# Fitting a nanobody to a BrnT family toxin

This site on a BrnT family toxin from the Terrabacteria group poses a mixed chemical problem. Acidic side chains lie among nonpolar ones on its helices, beside an exposed loop backbone and strands bearing a leucine and an arginine. A binder has to cover the greasy surface while leaving the polar groups with partners or with water.

The target sequence: MEFEWDPAKDALNIEKHGIAFEDAEDVFADPERLAEDSTKPEFGEERRRAIGRLGPNVVTVVFTDRNGRRRIISARRADKHERARYDERSETPT

The starting nanobody: QVQLQESGGGLVQAGGSLRLSCTVSGRLFRSSAIGWFRQAAGKGREFVAAMFWSVDSAYHTDSVKGRFTISKDSAKNTMYLQMNSLKPEDTAVYYCAHRRFGFDITAEGAYENWGQGTQVTVSS

Predicted structure:
Amino acid sequence: MEFEWDPAKDALNIEKHGIAFEDAEDVFADPERLAEDSTKPEFGEERRRAIGRLGPNVVTVVFTDRNGRRRIISARRADKHERARYDERSETPT
Amino acid sequence: QVQLQESGGGLVQAGGSLRLSCTVSGRLFRSSAIGWFRQAAGKGREFVAAMFWSVDSAYHTDSVKGRFTISKDSAKNTMYLQMNSLKPEDTAVYYCAHRRFGFDITAEGAYENWGQGTQVTVSS
């Protein structure tokens, strides 16, 4: 899988969220990651979310796939609900 | 592993200036941040300033804004803290510290690697 991104958005993401997109690639190596598809694109690119580990942190990455490449759009620490969903996935279901 | 070494501390009169240096050895990542903390005698360690390694965004605690400036020289793997208009209450051991990710850039507990510290003493 080859990754790509807008360098200006990468710099803004570091400033805003403290994560460089190069580092965010590791979320896709997490076998326990959650994947969410956007089903409502408005004439734009299809967007999806991955919720997974980046070192000791749980991070949400917004991305799109096109022409065999994965474009990273944003990366941020998972919010409370996203983290709870990630943690529940690794717990015993009833 | 990331190692840090502070230098530039010393004795200075109130109103004077010092520049602290933090030389970082080891691999820095695009998400890395370097922070300066200080600890006065008998007190806890407090945040002073921090800067992302890959972008020019910087943060300063309120009590040093306008007097202290954090900067970097990426070619030398060195972070600087320029301290102007020094006051006796700035007397402390100053530490630089590194973290891999910039989450909670002011939070002491998020920093993984610490220098040995350099004493700054400001006489009245």
């Amino acid at each position: 899988m080859e990754f790509e991104w807008d360098p200006a958005k990468d710099a803004l993401n570091i400033e805003k969220h403290g994560i460089a997109f190069e580092d965010a690639e590791d979320v896709f190596a997490d076998p326990e990651r959650l994947a969410e598809d956007s089903t409502k694109p408005e004439f734009g690119e299809e967007r999806r979310r991955a919720i997974g580990r980046l070192g000791p942190n749980v991070v949400t990455v917004v991305f799109t796939d096109r022409n065999g490449r994965r474009r990273i759009i944003s990366a941020r620490r998972a919010d409370k609900h996203e983290r709870a969903r990630y943690d529940e996935r690794s717990e015993t279901p009833t | 592993q990331v190692q840090l070494q502070e230098s530039g501390g010393g004795l200075v009169q109130a109103g004077g200036s010092l520049r602290l240096s933090c030389t970082v050895s080891g691999r820095l990542f695009r998400s890395s941040a370097i922070g300066w903390f200080r600890q006065a005698a008998g007190k806890g360690r407090e945040f002073v300033a921090a800067m992302f390694w890959s972008v020019d965004s910087a943060y300063h605690t309120d009590s040093v804004k306008g007097r202290f400036t954090i900067s970097k020289d990426s070619a030398k793997n060195t972070m600087y803290l320029q301290m102007n208009s020094l006051k006796p209450e700035d007397t402390a051991v100053y530490y630089c510290a590194h973290r891999r990710f910039g989450f909670d850039i002011t939070a002491e507990g998020a920093y993984e690697n610490w220098g040995q510290g350099t004493q700054v003493t400001v006489s009245s």

Every effect on binding described here comes from a computed assessment of a modelled structure, not from an experiment. Numbering runs sequentially along each chain and follows no antibody scheme.

At the start, the nanobody's CDR1 loop meets target D10, A20 and D23, its CDR2 lies on the helix around target I14 and E15, and its CDR3 reaches from target G18 to R77. Mutations are always in the nanobody. Each step is made from, and compared with, the best design so far, called the reference.

## The helical face and its neighbours

Q: What does F52G/S54N, in CDR2, do to the starting design?

A: It is expected to reduce affinity greatly. In the reference, F52 rests on target I14, E15 and G18, while S54 only grazes target I14. The variant cannot be placed reliably, so its contacts are unknown. Removing the ring probably uncovers nonpolar helix surface, though N54 may share the blame.

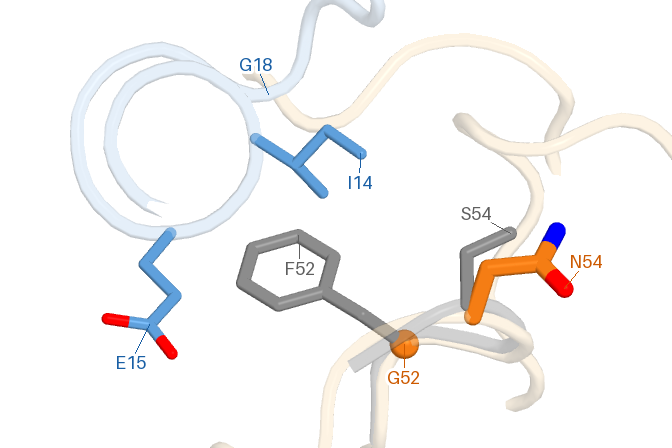
F52G/S54N is overlaid on the earlier pose, with old side chains gray, new ones orange and target I14, E15 and G18 blue. These views use one predicted model apiece and draw its polar contacts as dashes; the text follows the consensus of the predictions, so the two can differ.

Q: How does S54A/F101Y, spanning CDR2 and CDR3, fare?

A: The pair is expected to enhance affinity and becomes the reference. A54 skims target I14 as the serine did, and Y101 sits against target L54 as the phenylalanine did. One position loses a hydroxyl and the other gains one, but the unchanged contacts do not reveal which matters.

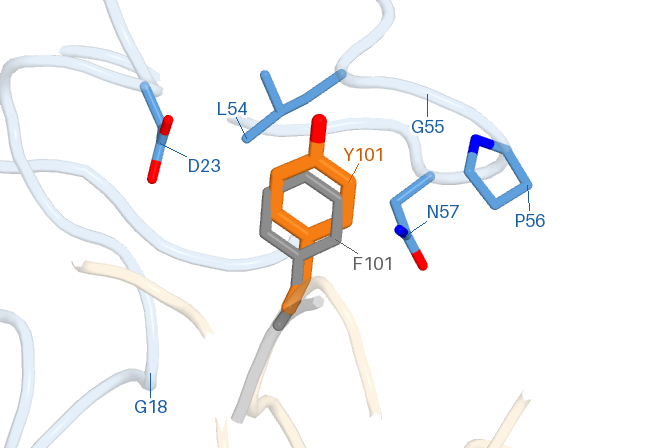
F101Y is shown with target G18, D23, L54, G55, P56 and N57.

Q: What follows from R30K/S57N, in CDR1 and CDR2?

A: A large drop in affinity is expected. R30 forms a salt bridge with target D10, whereas K30 lies against target A20 and E22. N57 still touches target E15 but lacks the serine's hydrogen bond. Both mutations look conservative, yet keeping charge or polarity apparently does not keep the geometry these acids need.

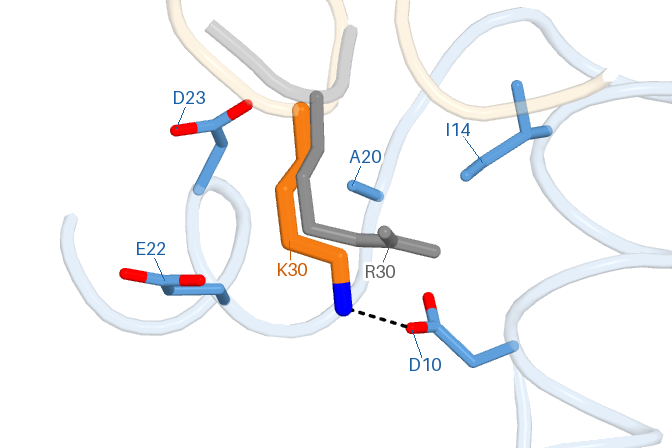
R30K appears beside target D10, I14, A20, E22 and D23.

Q: What about F52L/F103E, which replaces rings in CDR2 and CDR3?

A: This is expected to reduce affinity sharply. L52 keeps target I14 and E15 but loses G18. F103 lies against target I19, N57 and R77, while E103 meets target H17 instead. Binder R30 gains contact with target I14, but S31 loses hydrogen bonding to target A20 and, through its backbone, to D23. Such distant changes suggest that the nanobody shifts.

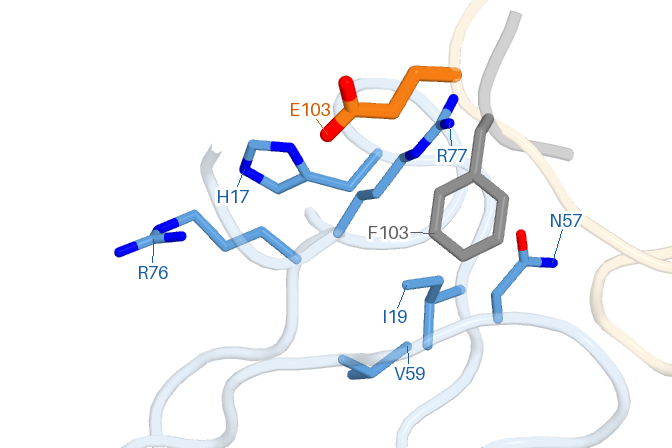
F103E is drawn with target H17, I19, N57 and R77.

## CDR3 and the CDR1 edge

Q: What happens with G102A/F103Y, at adjacent CDR3 positions?

A: Affinity is expected to fall steeply, and no dependable binding arrangement emerges. In the reference, the backbone of G102 hydrogen-bonds to that of target G18. An added methyl could crowd this close approach, or the new hydroxyl could fit poorly near target I19, N57 and R77. The step cannot separate these possibilities.

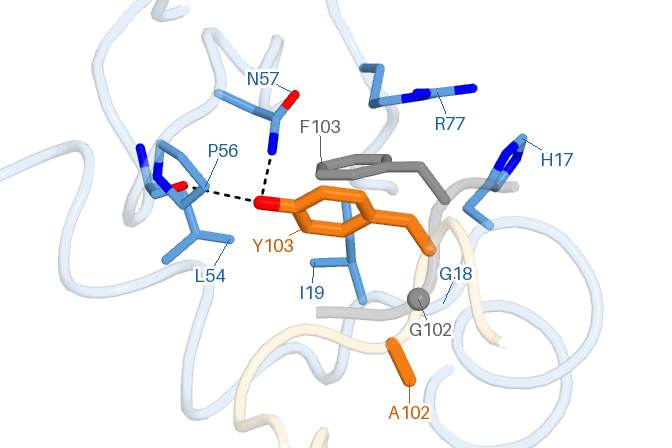
G102A/F103Y is shown near target H17, G18, I19, N57 and R77.

Q: How does Y101H compare with the reference?

A: It is expected to reduce affinity greatly. Y101 leans on target L54, whereas the histidine variant has no trustworthy placement. A smaller, more polar ring is plausibly a poorer cover for leucine.

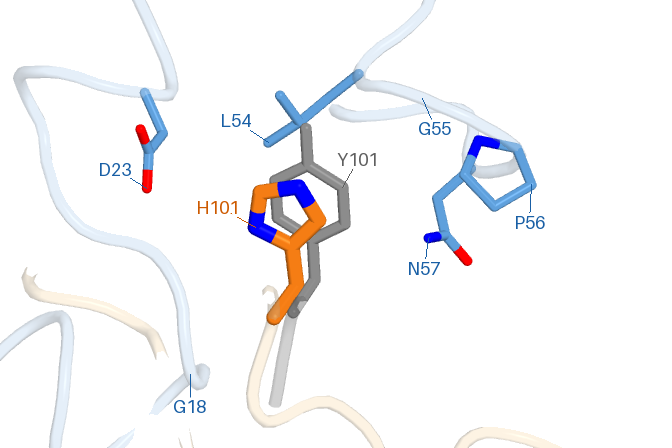
Y101H appears with target G18, D23, L54 and N57.

Q: What is the effect of F29Q in CDR1?

A: Enhanced affinity is expected, and the mutation joins the reference. F29 hardly reaches target D23, but Q29 lies against it and forms a hydrogen bond. An amide can donate to a carboxylate as a phenyl ring cannot. This seems to outweigh the accompanying loss of a salt bridge between binder R100 and target D23.

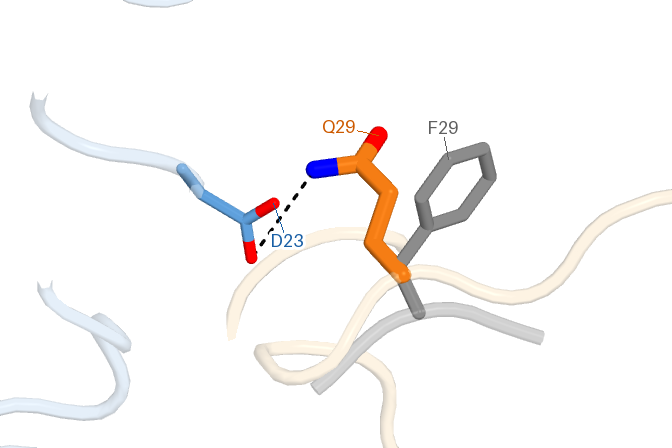
F29Q is shown next to target D23.

Q: What does V55I/F103L, in CDR2 and CDR3, change?

A: Expected affinity stays about the same, so the reference stands. I55 covers target A11, I14 and E15 as valine did, and L103 retains target I19, N57 and R77. Binder Y101 also picks up target P56. Position 103 appears to tolerate a nonaromatic hydrophobe, at least alongside I55.

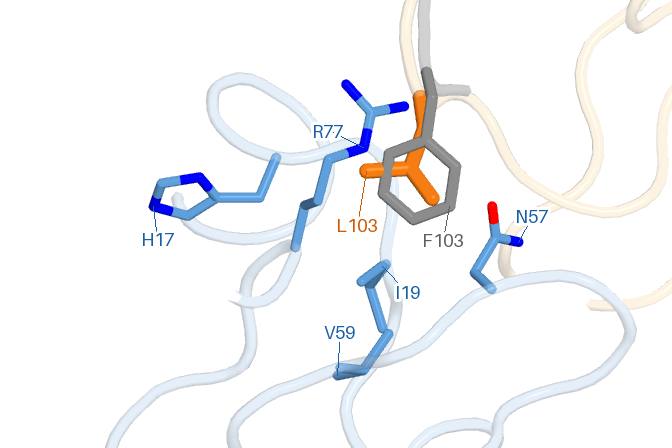
F103L is drawn among target H17, I19, N57, V59 and R77.

Q: And F103Q on its own?

A: This mutation is expected to reduce affinity. Q103 leaves target I19, N57 and R77 for H17, much as glutamate did, and a new contact between binder Y101 and target D23 does not compensate. The patch seems to prefer nonpolar bulk to an amide.

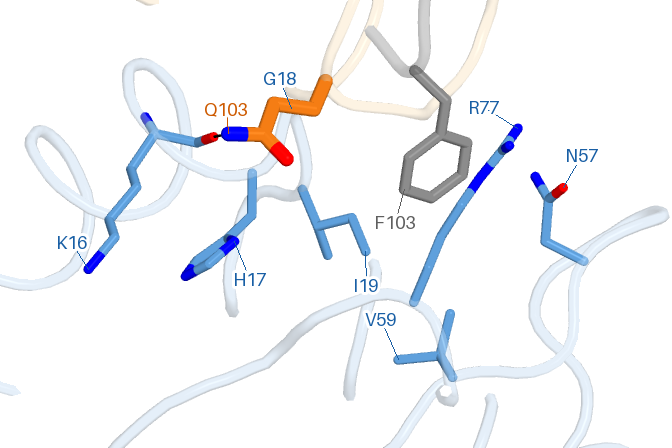
F103Q appears with target H17, I19, N57 and R77.

Q: What comes of Y101R, which adds a positive charge to CDR3?

A: Much lower affinity is expected. The tyrosine's contact with target L54 gives way to an uncertain binding mode. Although the site is rich in acids, a flexible charged chain probably cannot replace a ring against leucine.

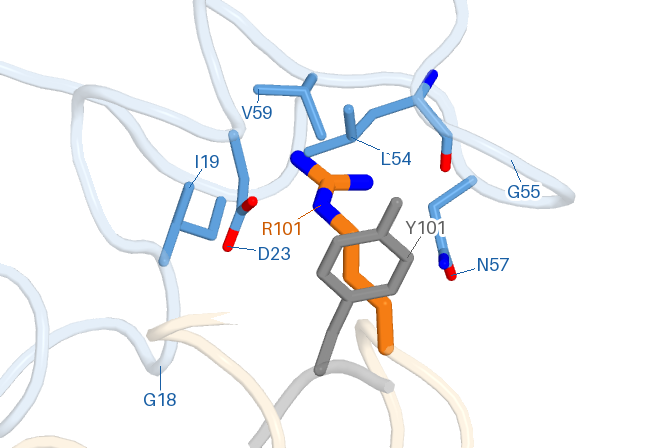
Y101R is laid onto the earlier pose near target G18, I19, D23 and L54.

## The target's G18 loop and flanking helices

Q: How does S31H/S57R, in CDR1 and CDR2, turn out?

A: The pair is expected to reduce affinity severely, and the variant's position is unresolved. In the reference, S31 hydrogen-bonds to target D23 and the backbone of target A20, while S57 bonds to target E15. Serine makes such bonds at short range, so larger side chains may not fit at one or both positions.

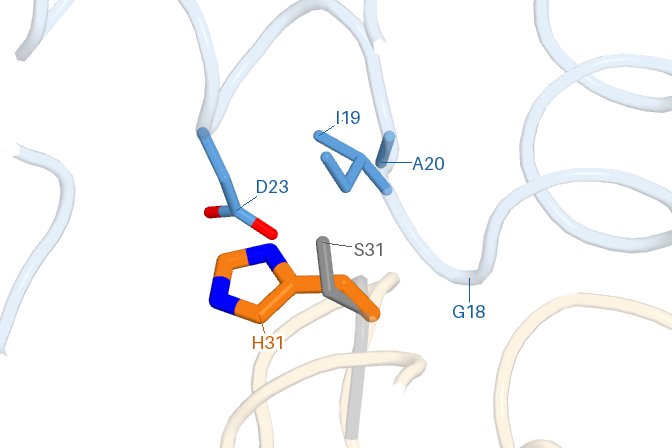
S31H is overlaid on the earlier pose beside target G18, I19, A20 and D23.

Q: What results from F52L/G102Q?

A: A large reduction in affinity is expected. L52 holds only target I14, giving up E15 and G18. Q102 merely brushes target H17 and G18, without the glycine's backbone hydrogen bond. Binder R30 also loses contact with target E22, and S57 loses its bond to target E15. A side chain at 102 may push the loops apart, though the smaller residue at 52 could contribute.

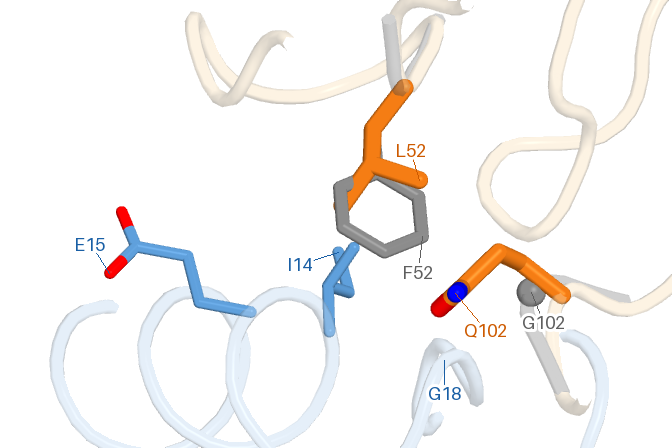
F52L/G102Q is shown with target I14, E15 and G18.

Q: Where does F52Y/F103P lead?

A: It is expected to reduce affinity. Y52 keeps target I14 and G18 but not E15, and P103 keeps target R77 while trading I19 and N57 for H17. Binder Y101 now touches target D23, to which Q29 no longer hydrogen-bonds. Proline probably lacks the reach of phenylalanine, but its effect is not isolated.

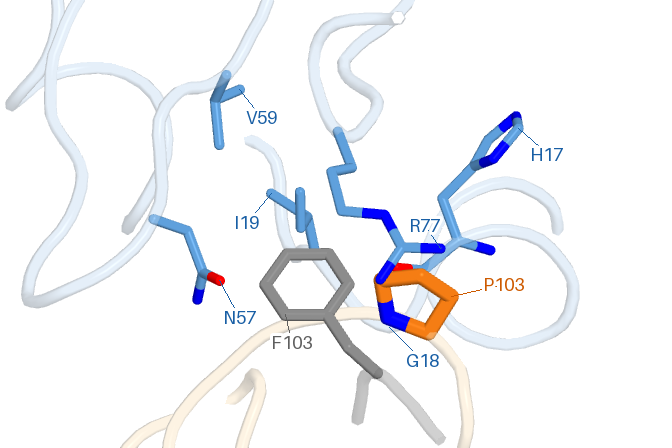
F103P appears among target H17, I19, N57 and R77.

Q: What does Y101R/F103R do within CDR3?

A: Affinity is expected to drop greatly. The rings that cover target L54 and target I19, N57 and R77 both become charged, and the model settles on no clear complex. R103 might be repelled by target R77, but Y101R alone already brings a large predicted loss.

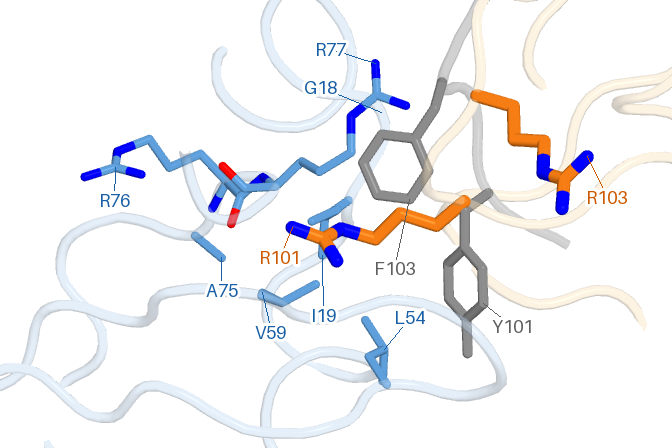
Y101R/F103R is laid onto the earlier pose near target I19, L54 and R77.

Q: What is the effect of Y59N in CDR2?

A: Affinity is expected to be essentially unchanged, and the mutation is not kept. Y59 only skims target E15, and N59 has no lasting contact. The hydrogen bond from binder S57 to target E15 also disappears, suggesting that neither it nor the ring contributes much.

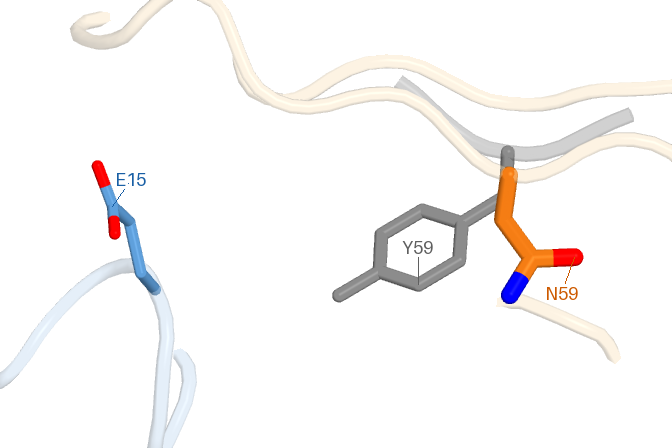
Y59N is drawn beside target E15.

## CDR3 and the neighbouring binder loops

Q: How does F103G, which removes a side chain, compare?

A: Reduced affinity is expected. G103 gives up target I19, N57 and R77 and scarcely meets H17. Binder Y101 gains contact with target D23, but Q29 loses its hydrogen bond there, and D104 loses its salt bridge with target R77. The ring may therefore help position its neighbour as well as cover the patch.

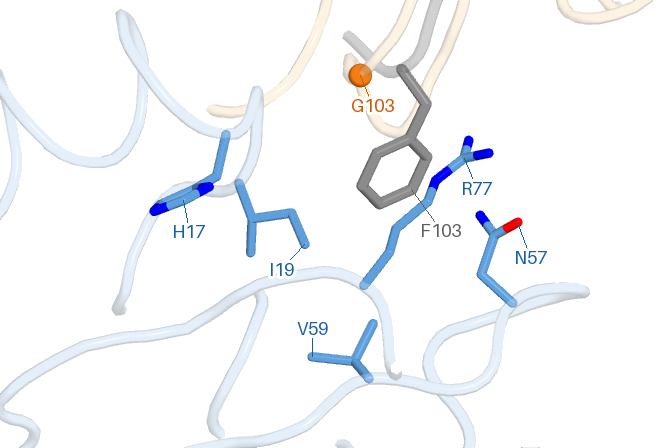
F103G is shown with target H17, I19, N57, V59 and R77.

Q: What about S31K/F103D, in CDR1 and CDR3?

A: These mutations are expected to reduce affinity greatly, leaving no reliable picture of the contacts. Lysine could in principle pair with target D23, and aspartate with target R77. Charge matching seems unable to replace the serine's close bonds to target A20 and D23, the ring's cover of target I19, or both.

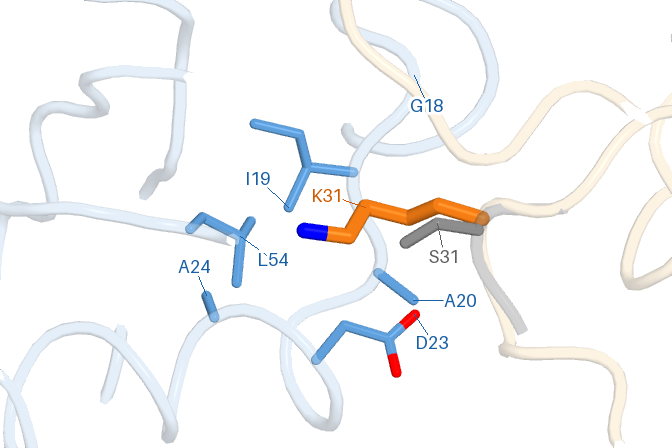
S31K is overlaid on the earlier pose near target G18, I19, A20 and D23.

Q: What happens with V55I/R100I, in CDR2 and CDR3?

A: The pair is expected to enhance affinity and is carried into the reference. I55 keeps the valine's contacts with target A11, I14 and E15. R100 only grazes target G55 and P56, and I100 makes no persistent contact. Binder Q29 loses its hydrogen bond to target D23, and F52 its contact with target G18, so the contacts do not explain the gain. V55I made little difference alongside F103L, but neither step isolates it.

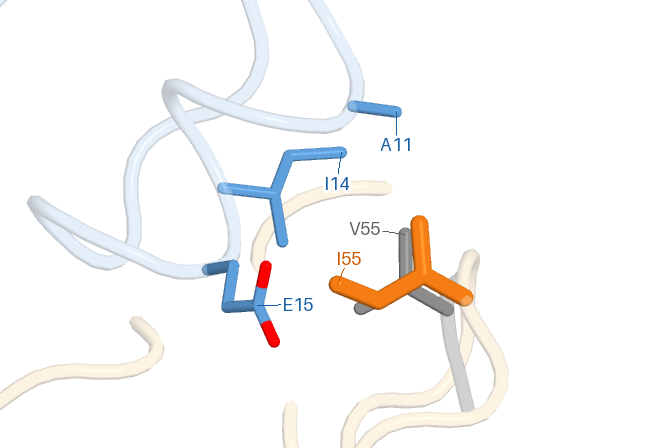
V55I appears against target A11, I14 and E15.

Q: What does Y101F, a return to the starting residue, do?

A: It is expected to reduce affinity greatly. F101 still lies on target L54 and adds target D23, and F52 regains target G18. However, G102 loses its backbone bond to target G18, and D104 its salt bridge with target R77. The tyrosine hydroxyl may help hold CDR3 in place, although it shows no hydrogen bond to the target.

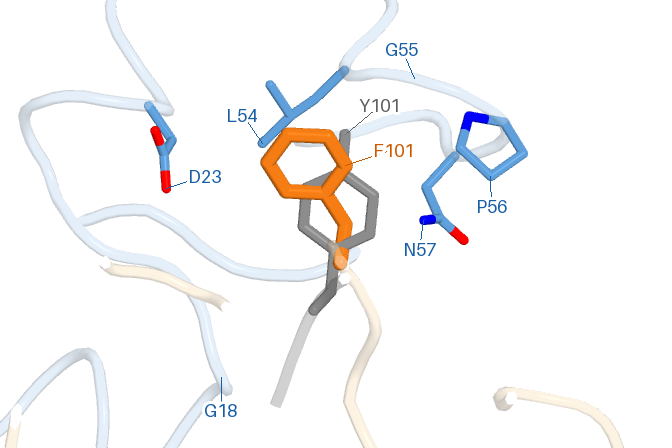
Y101F is drawn with target G18, D23, L54, G55, P56 and N57.

## The whole interface

The best design overall carries F29Q/S54A/V55I/R100I/F101Y. It is expected to have much higher affinity than the starting nanobody, and its interface is modelled with confidence.

Its sequence: QVQLQESGGGLVQAGGSLRLSCTVSGRLQRSSAIGWFRQAAGKGREFVAAMFWAIDSAYHTDSVKGRFTISKDSAKNTMYLQMNSLKPEDTAVYYCAHRIYGFDITAEGAYENWGQGTQVTVSS

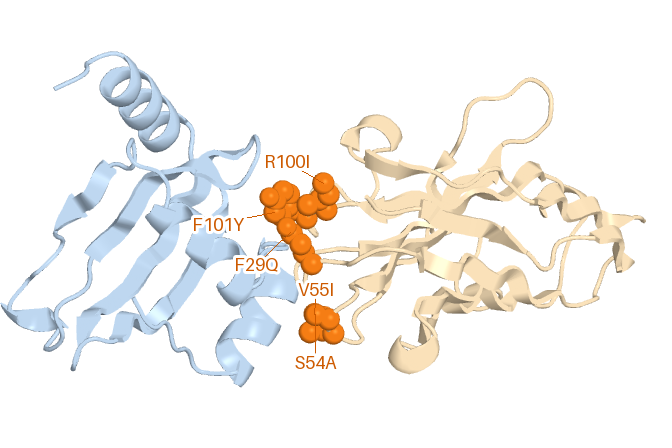
The final complex shows the target in pale blue and the nanobody in pale orange, with side chains that differ from the start as orange spheres.

In CDR3, the predictions favor tyrosine at 101 against target L54, where histidine, arginine and even phenylalanine each do much worse. They favor a sizeable hydrophobe at 103 over target I19, N57 and R77, either phenylalanine or possibly leucine. The best design also keeps G102 bonded to the target G18 backbone and D104 paired with target R77, although G102 is changed only in pairs and D104 never.

In CDR2, the favored pattern is nonpolar cover around target I14, supplied by F52 and a branched side chain at 55. In CDR1 it is polar, with R30 at target D10, a small serine at 31 bonding to target A20 and D23, and glutamine in preference to phenylalanine at 29. The evidence for 30, 31, 52 and 55 comes from paired mutations, as does that for the peripheral A54 and I100.

The predictions argue against enlarging the small residues at 31 and 102, stripping the ring from 52, and putting charge at 101 or polar side chains at 103. Even a conservative mutation deserves caution when it disturbs its neighbours' hydrogen bonds and salt bridges.